# Mutational analysis of a nanobody modelled against a Caldithrix abyssi protein

The starting design was a 117-residue nanobody (VHH), modelled with its CDRs and one framework face against helices and loops of a nucleotidyltransferase domain-containing protein from Caldithrix abyssi. All structures were predicted, and each mutation's effect was inferred by comparing computed interfaces, not measured.

Target sequence: MPAGYRDRIIKIIREIIPDPQLKIILYGSRARGDAHATSDFDIAIDLSEKIPARFISRIKEKLENSDIPYKVDIVDLNGISEELKQRIIREGKLW

Starting nanobody: QVQLQESGGGLVQPGGSLRLSCAASGSISSDYNAGWYRQAPGKQREPVAISASDGTTLYAEPVKGRFTISRDNAQNKVYLQMNSLKPEDTAVYYCWLLNLRTYAVSWGQGTQVTVSS

Predicted starting complex, target first:
Amino acid sequence: MPAGYRDRIIKIIREIIPDPQLKIILYGSRARGDAHATSDFDIAIDLSEKIPARFISRIKEKLENSDIPYKVDIVDLNGISEELKQRIIREGKLW
Amino acid sequence: QVQLQESGGGLVQPGGSLRLSCAASGSISSDYNAGWYRQAPGKQREPVAISASDGTTLYAEPVKGRFTISRDNAQNKVYLQMNSLKPEDTAVYYCWLLNLRTYAVSWGQGTQVTVSS
């Protein structure tokens, strides 16, 4: 079932950002391989430029209202600190 | 398969207005999201506006207050009213449609908007 949740998360994101050039990146404990069964999904998205804040907020809202039984944290790769961005680039896995 | 065709682009002076139209052909028998992207020369495509099936509209910050997305479900059309146009709005504008049951996405061929004095 982890693969099923990946696909559902991707679908929710692409309802708002259907651009095929959008990159969706898993990071954090699930990307490192040290996740627990209850660990969050830490997701970064990248459209090469900063994504409008209202689009990000809508994605978060739809994820919160979904039946996905995990917390899914979404960040815009182009809207975060450089330190966090470099960590995500280093450890992240393209979804 | 839904096919999309944009129209209404052209050359306009700064401060002017244009209304883009996106006509959808084929069967649209279920809920859909629709929106507009644009691509300026030498730049990546960027989102402009979304009309979601639940009535929600979203806008990119540079166009908020100047552009209005709307839809006419009876005619299977999506519109982008663009007011107070600036040279920075010069781009090819693409409409898109996402079928919410199948998650199939359709893209239009684009219409050129040029804002120049």

Numbering runs sequentially along each chain, not by an antibody scheme. Nanobody CDR2 residues I50, D54 and L58 faced target I16, R54, F55 and R58, while CDR3 covered target K11, E15 and P18. N33 in CDR1 hydrogen-bonded to the backbone of target E15. Framework residues met the target loops around D19 and P52.

Each candidate was made from the incumbent, the best design at that point, and compared with it. All mutations were in the nanobody.

## 1. L58F

L58F in CDR2 was predicted to weaken binding sharply, and was discarded. The leucine had rested against target R54, F55 and R58, whereas the phenylalanine candidate could not be placed reliably on the target. A rigid ring may have been too bulky for that space.

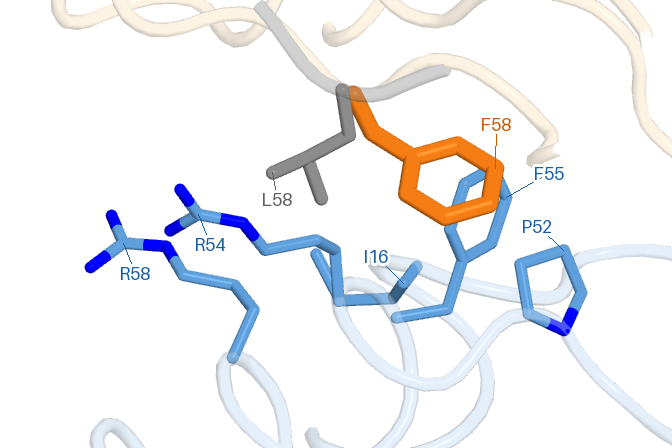
L58F overlaid on the earlier pose near target R54, F55 and R58, with the old side chain gray, the new one orange and target residues blue. Only one of the repeated predictions is pictured each time, with dashes for its possible hydrogen bonds; the text counts only contacts that most of the models share.

## 2. A52L

Predicted binding was stronger with A52L, which became the incumbent. This CDR2 alanine had made no consistent contact, but leucine reached target I16 and R58. It probably filled vacant space between the isoleucine and the nonpolar stem of the arginine.

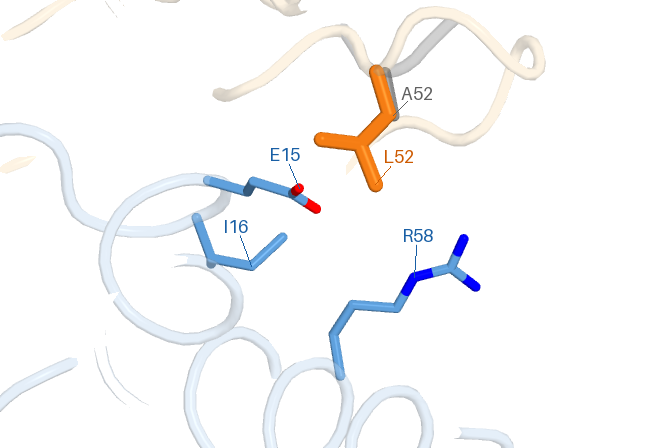
A52L with target E15, I16 and R58.

## 3. L58D/L100V

L58D/L100V was predicted to boost binding, and both mutations were carried forward. In CDR2, L58 had lain against target F55 and R58. The aspartate touched R54 and F55 and formed salt bridges with R54 and R58, while nanobody D54 lost its own bridge to R58. In CDR3, the shorter V100 gave up leucine's contact with target E15. Charge pairing with the arginines was a plausible source of the gain, although neither mutation was tested alone.

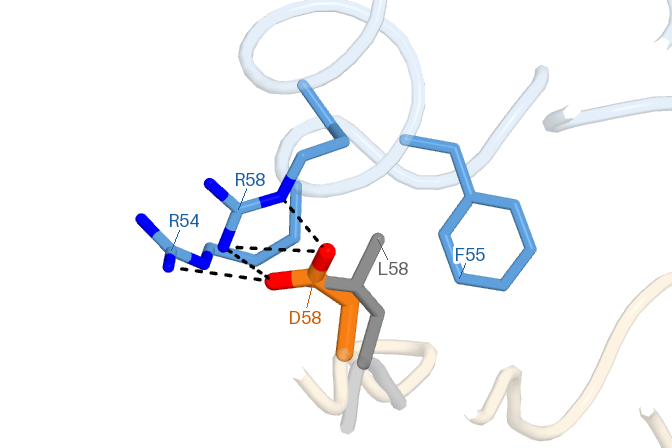
L58D with target R54, F55 and R58.

## 4. L98Y/Y103R

The CDR3 pair L98Y/Y103R was expected to hurt badly and was dropped. Y98 touched target E15, as leucine had. R103 stayed against target K11 and formed a salt bridge with D7, but lost the tyrosine's packing and hydrogen bond with E15. Framework R45 also gained a bridge to target D19. The new charge pairs may not have offset the lost hold on E15, though bulk at position 98 could also have contributed.

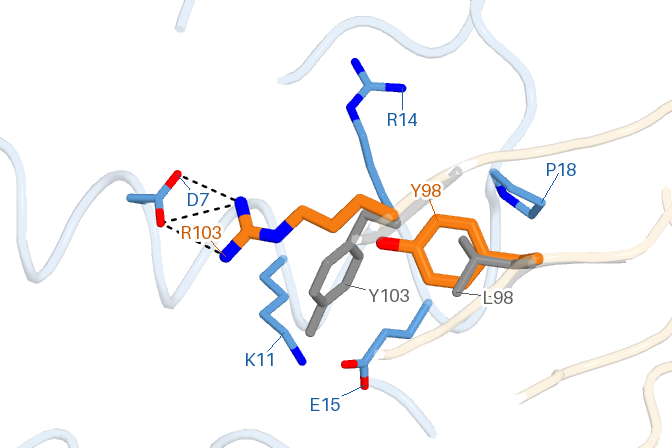
L98Y/Y103R with target D7, K11, R14, E15 and P18.

## 5. L52Y/Y103H

L52Y/Y103H left predicted binding essentially unchanged, so the incumbent stood. Y52 met target I16 and R58 just as leucine had. H103 preserved the tyrosine's contacts with target K11 and E15, including the hydrogen bond to E15, suggesting that another polar ring could fill this role. Elsewhere, nanobody R45 paired with target D19, and nanobody K64 no longer sat near the similarly charged target R54.

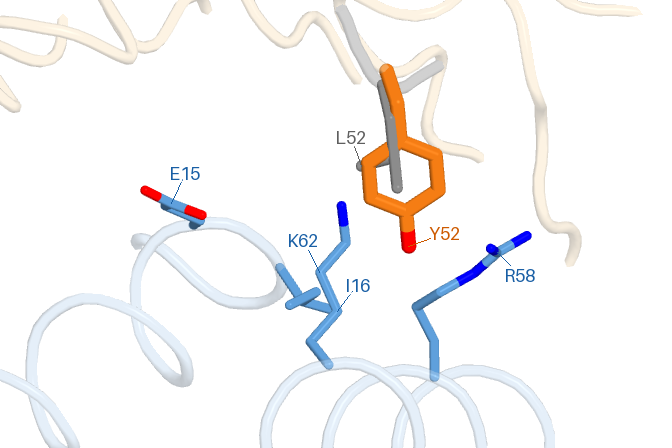
L52Y with target E15, I16, R58 and K62.

## 6. L98I

L98I in CDR3 was predicted to diminish binding and was not kept. Both isomers touched target E15. Nanobody R45 and V100 gained contacts with target D19 and E15, respectively, while D58 lost contact with target F55. The contacts gave no clear explanation, although isoleucine's branching next to the backbone may have shifted the fit.

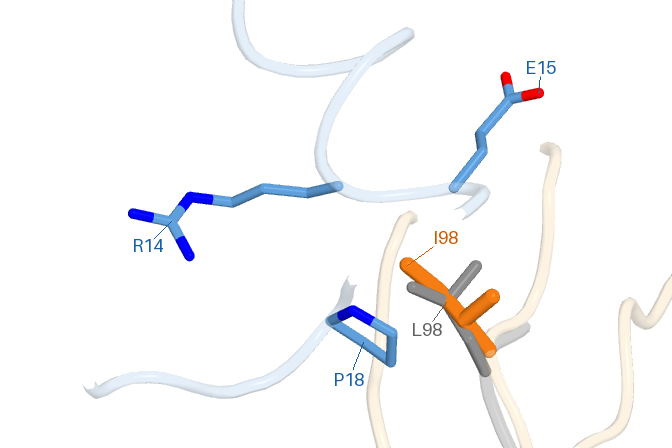
L98I with target R14, E15 and P18.

## 7. T56G/V100L

T56G/V100L was predicted to stabilize the complex and became the incumbent. CDR2 position 56 only grazed target R58 as either threonine or glycine. Restoring leucine at position 100 recovered the contact with target E15 that valine lacked. Nanobody R45 gained its salt bridge to target D19, while L52 lost contact with target I16. Leucine's longer reach or glycine's backbone freedom could have been responsible, but the two were not separated.

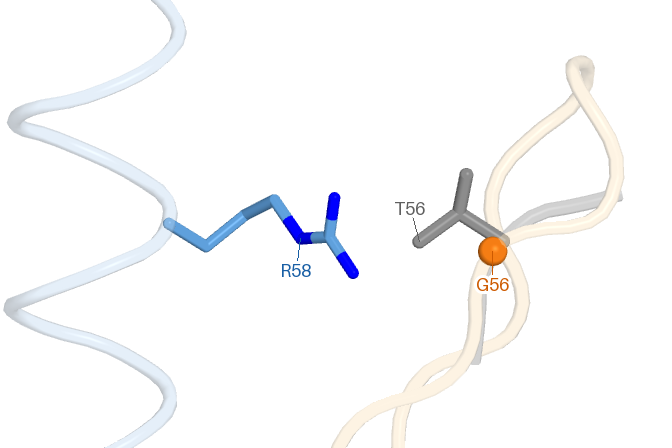
T56G beside target R58.

## 8. G56L

With G56L, predicted binding was about the same, and glycine was retained. Leucine lay against target R58, which glycine had hardly reached, and nanobody L52 regained target I16. The added contact brought no evident benefit, suggesting that position 56 was peripheral and did not strictly require glycine.

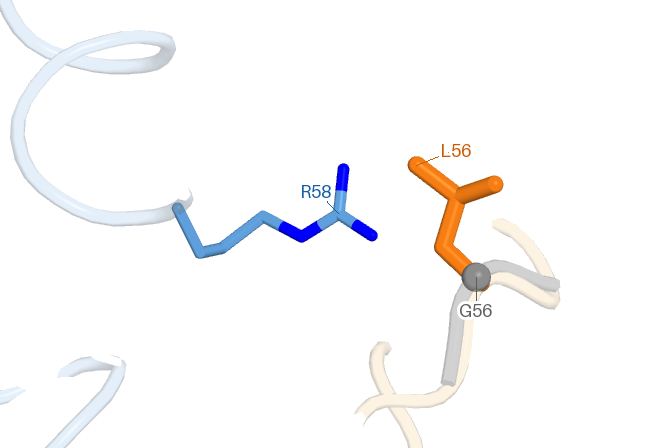
G56L beside target R58.

## 9. I50W/L52F

The CDR2 combination I50W/L52F was predicted to destabilize the complex severely and was rejected. I50 had nestled against target I16 and F55, and L52 against R58. With both enlarged, no dependable binding orientation emerged. The neighbouring aromatic side chains may have overfilled this patch.

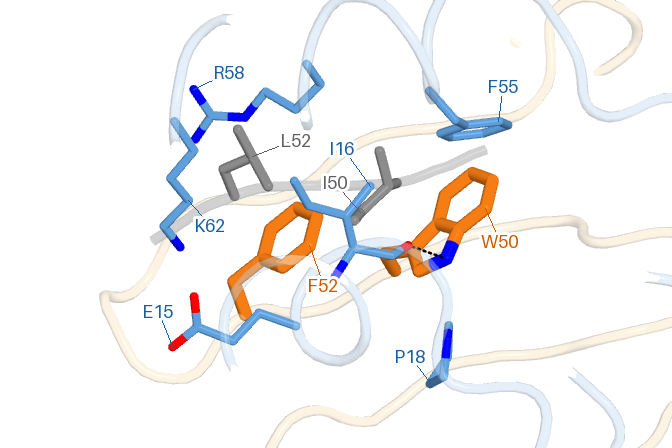
I50W/L52F with target I16, F55, R58 and nearby residues.

## 10. L52F

Predicted binding was weaker with L52F alone, so leucine stayed. Phenylalanine kept the contact with target R58 and added I16 and K62, while nanobody L98 gained contact with target E15. These contacts did not explain the loss, nor did ring size alone, since tyrosine had been tolerated in candidate 5 in a different background. The milder loss than in candidate 9 suggested that I50W had added to the penalty there.

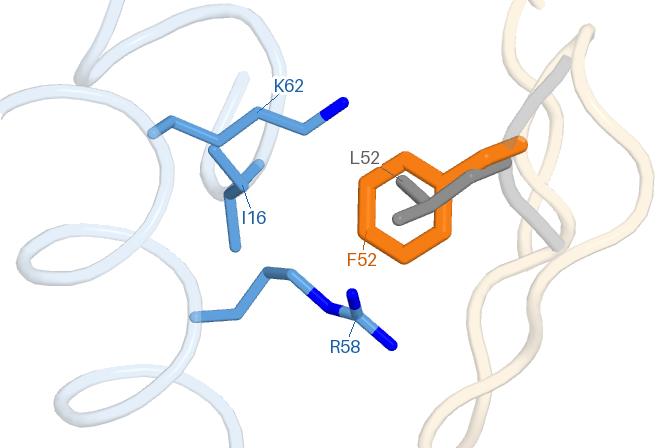
L52F with target I16, R58 and K62.

## 11. L100Y

L100Y made no appreciable difference to predicted binding and was not adopted. This CDR3 tyrosine kept leucine's contact with target E15 and added a hydrogen bond to it, and nanobody L98 also touched E15. The new bond may have gained little because it replaced the glutamate's interactions with water.

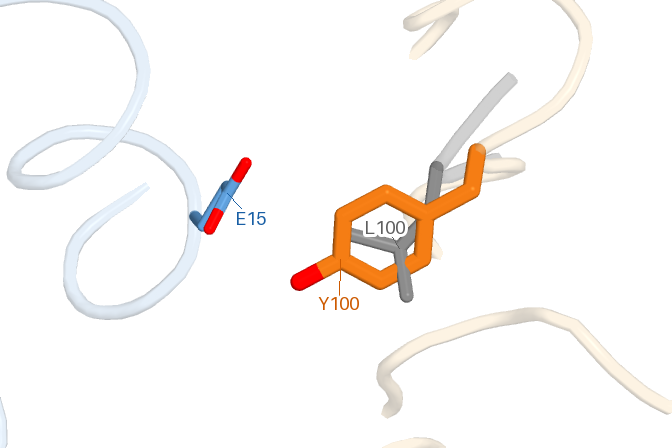
L100Y beside target E15.

## 12. N33R/I50Y

A large drop in predicted binding followed N33R/I50Y, and the incumbent remained. N33 in CDR1 had hydrogen-bonded to the backbone of target E15, and I50 had contacted target I16 and F55. The candidate's position on the target was too uncertain to assign contacts. Either larger side chain could have disrupted the close fit, and bulk at position 50 was a feature shared with candidate 9.

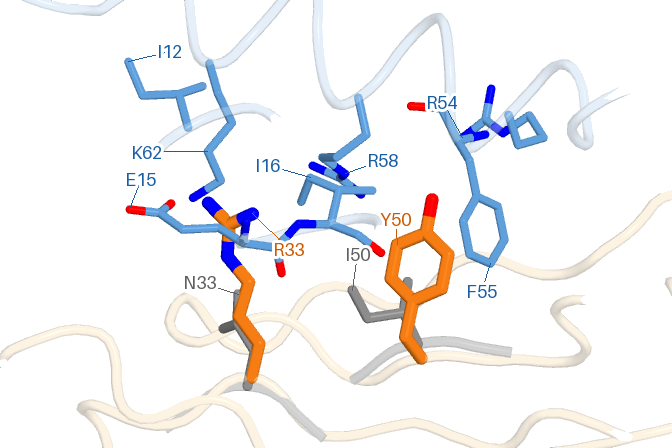
N33R/I50Y overlaid on the earlier pose, with target E15, I16, F55 and nearby residues.

## 13. V105Y

V105Y in CDR3 was expected to hurt, and valine was kept. Valine had touched target P18, and tyrosine extended to P20 as well. Nanobody L98 gained contact with target E15, but framework W107 lost P18. The larger ring may have displaced the tryptophan from a favorable contact with the proline.

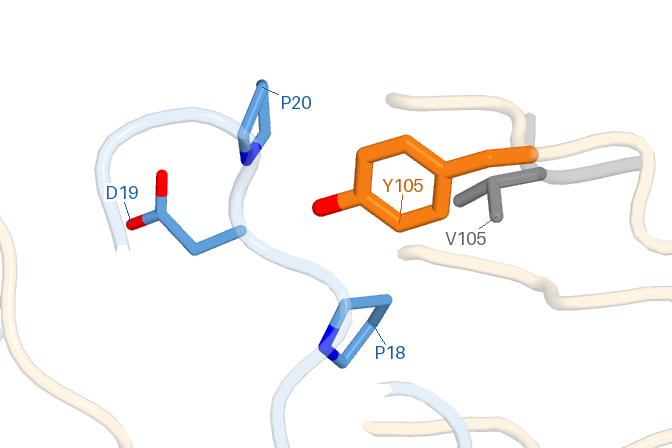
V105Y with target P18, D19 and P20.

## 14. D54I

D54I was predicted to diminish binding greatly and was set aside. This CDR2 aspartate had only brushed target K62, yet the isoleucine candidate yielded no trustworthy docked structure. So slight a contact did not account for the result. Aspartate may have supported the loop's turn or provided longer-range attraction to the basic target helix.

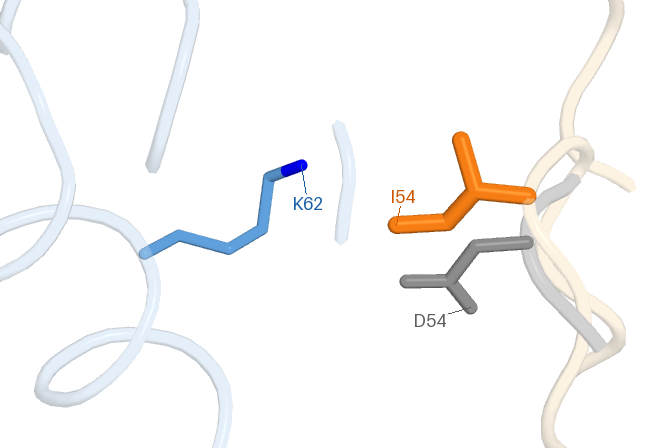
D54I near target K62.

## 15. T57K/Y59F

T57K/Y59F was predicted neither to strengthen nor to weaken binding appreciably, and was not carried forward. Before and after mutation, CDR2 position 57 made only marginal contact with target R58, as did position 59 with target P52, R54 and F55. Framework E46 no longer lay near the similarly charged target E49. Both mutated side chains probably contributed little to the interface.

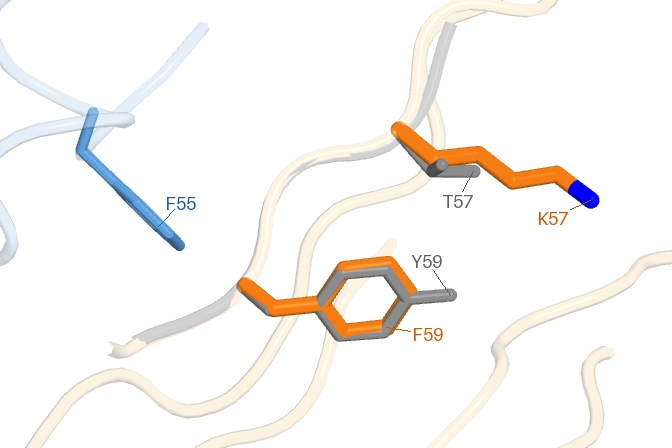
T57K/Y59F near target F55.

## 16. W96L

W96L in CDR3 was predicted to weaken binding, and tryptophan was retained. Leucine still touched target P18, but framework W107 lost its contact with that proline, while nanobody L98 gained target E15. Proline packs well against aromatic faces, so the broad indole may have covered P18 better and helped position W107.

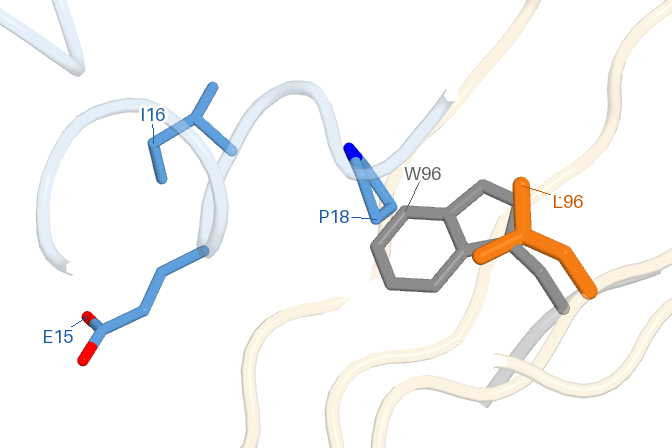
W96L with target E15, I16 and P18.

## 17. I50V/D58S

Predicted binding was much weaker with I50V/D58S, which was rejected. The shorter V50 kept target F55 but lost I16. S58 still touched target R54 and F55, but lost contact with R58 and the salt bridges to both arginines.

Nanobody T57 gained a backbone hydrogen bond to target R58, and L98 touched target E15. Framework E61 lost its hydrogen bond to the backbone of target A53, and E46 was no longer near target E49. Reduced hydrophobic packing and lost charge pairing were both plausible causes, and their shares could not be determined.

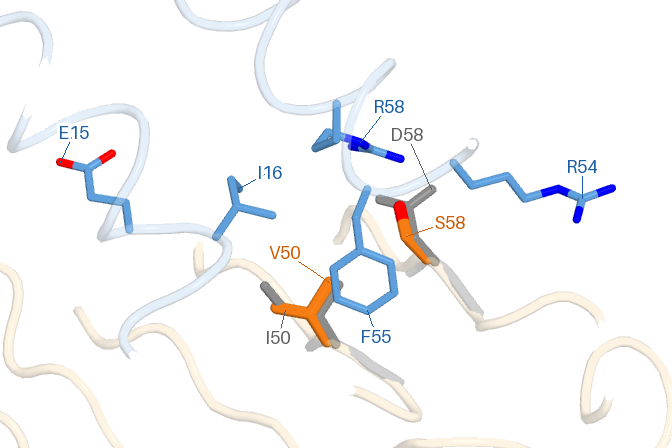
I50V/D58S with target I16, R54, F55 and R58.

## 18. L98S/L100F

L98S/L100F was predicted to destabilize the complex markedly and was discarded. In the incumbent's CDR3, L98 had only skirted target R14, E15 and P18, while L100 rested against E15. The candidate could not be positioned with confidence. Because tyrosine had been tolerated at position 100, the small, polar serine at 98 was the likelier cause, perhaps through lost support for the loop, but it was not tested alone.

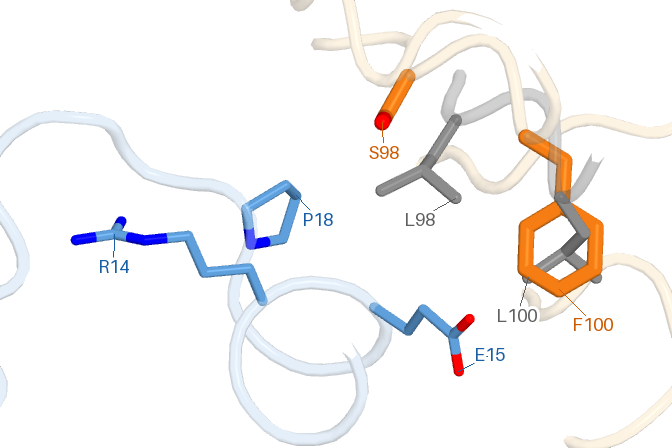
L98S/L100F with target R14, E15 and P18.

## The best design and what the target favors

Candidate 7 was the best design overall. It differed from the start by A52L, T56G and L58D, all in CDR2, since position 100 had returned to leucine. Its predicted binding was much stronger than that of the starting design, and its interface was modelled with confidence.

Final nanobody: QVQLQESGGGLVQPGGSLRLSCAASGSISSDYNAGWYRQAPGKQREPVAISLSDGGTDYAEPVKGRFTISRDNAQNKVYLQMNSLKPEDTAVYYCWLLNLRTYAVSWGQGTQVTVSS

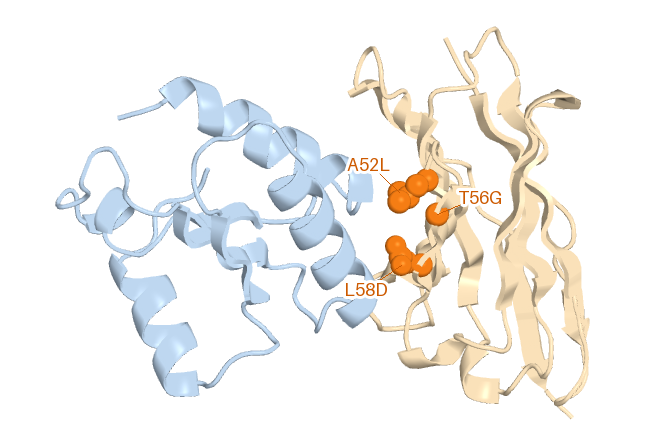
The final complex, with the target pale blue, the nanobody pale orange and side chains that differ from the start shown as orange spheres.

In CDR2, the predictions favored medium-sized aliphatic side chains beside complementary charge: I50 against target I16 and F55, L52 against target R58, and D58 paired with target R54 and R58. Only L52 was isolated as a gain. D54 was also preferred over isoleucine despite little direct contact.

In CDR3, they favored a hydrogen-bonding ring at position 103 for target K11 and E15, leucine at 98, and leucine or tyrosine at 100. Around target P18, they favored W96 and a compact V105 that left room for framework W107. The rest of the interface included N33 at the backbone of target E15, framework Y37 and R45 at target D19, and framework P47, A60 and E61 around target P52. Of these, only N33 was varied, and never alone.

The predictions argued against phenylalanine at 52 or 58, leucine at 96, tyrosine at 105 and even a conservative swap at 98. Combinations that resized I50, or put arginine at 33 or 103, also fared poorly. Positions 56, 57 and 59 tolerated the changes tried, and extra contacts alone were no reliable guide to stronger predicted binding.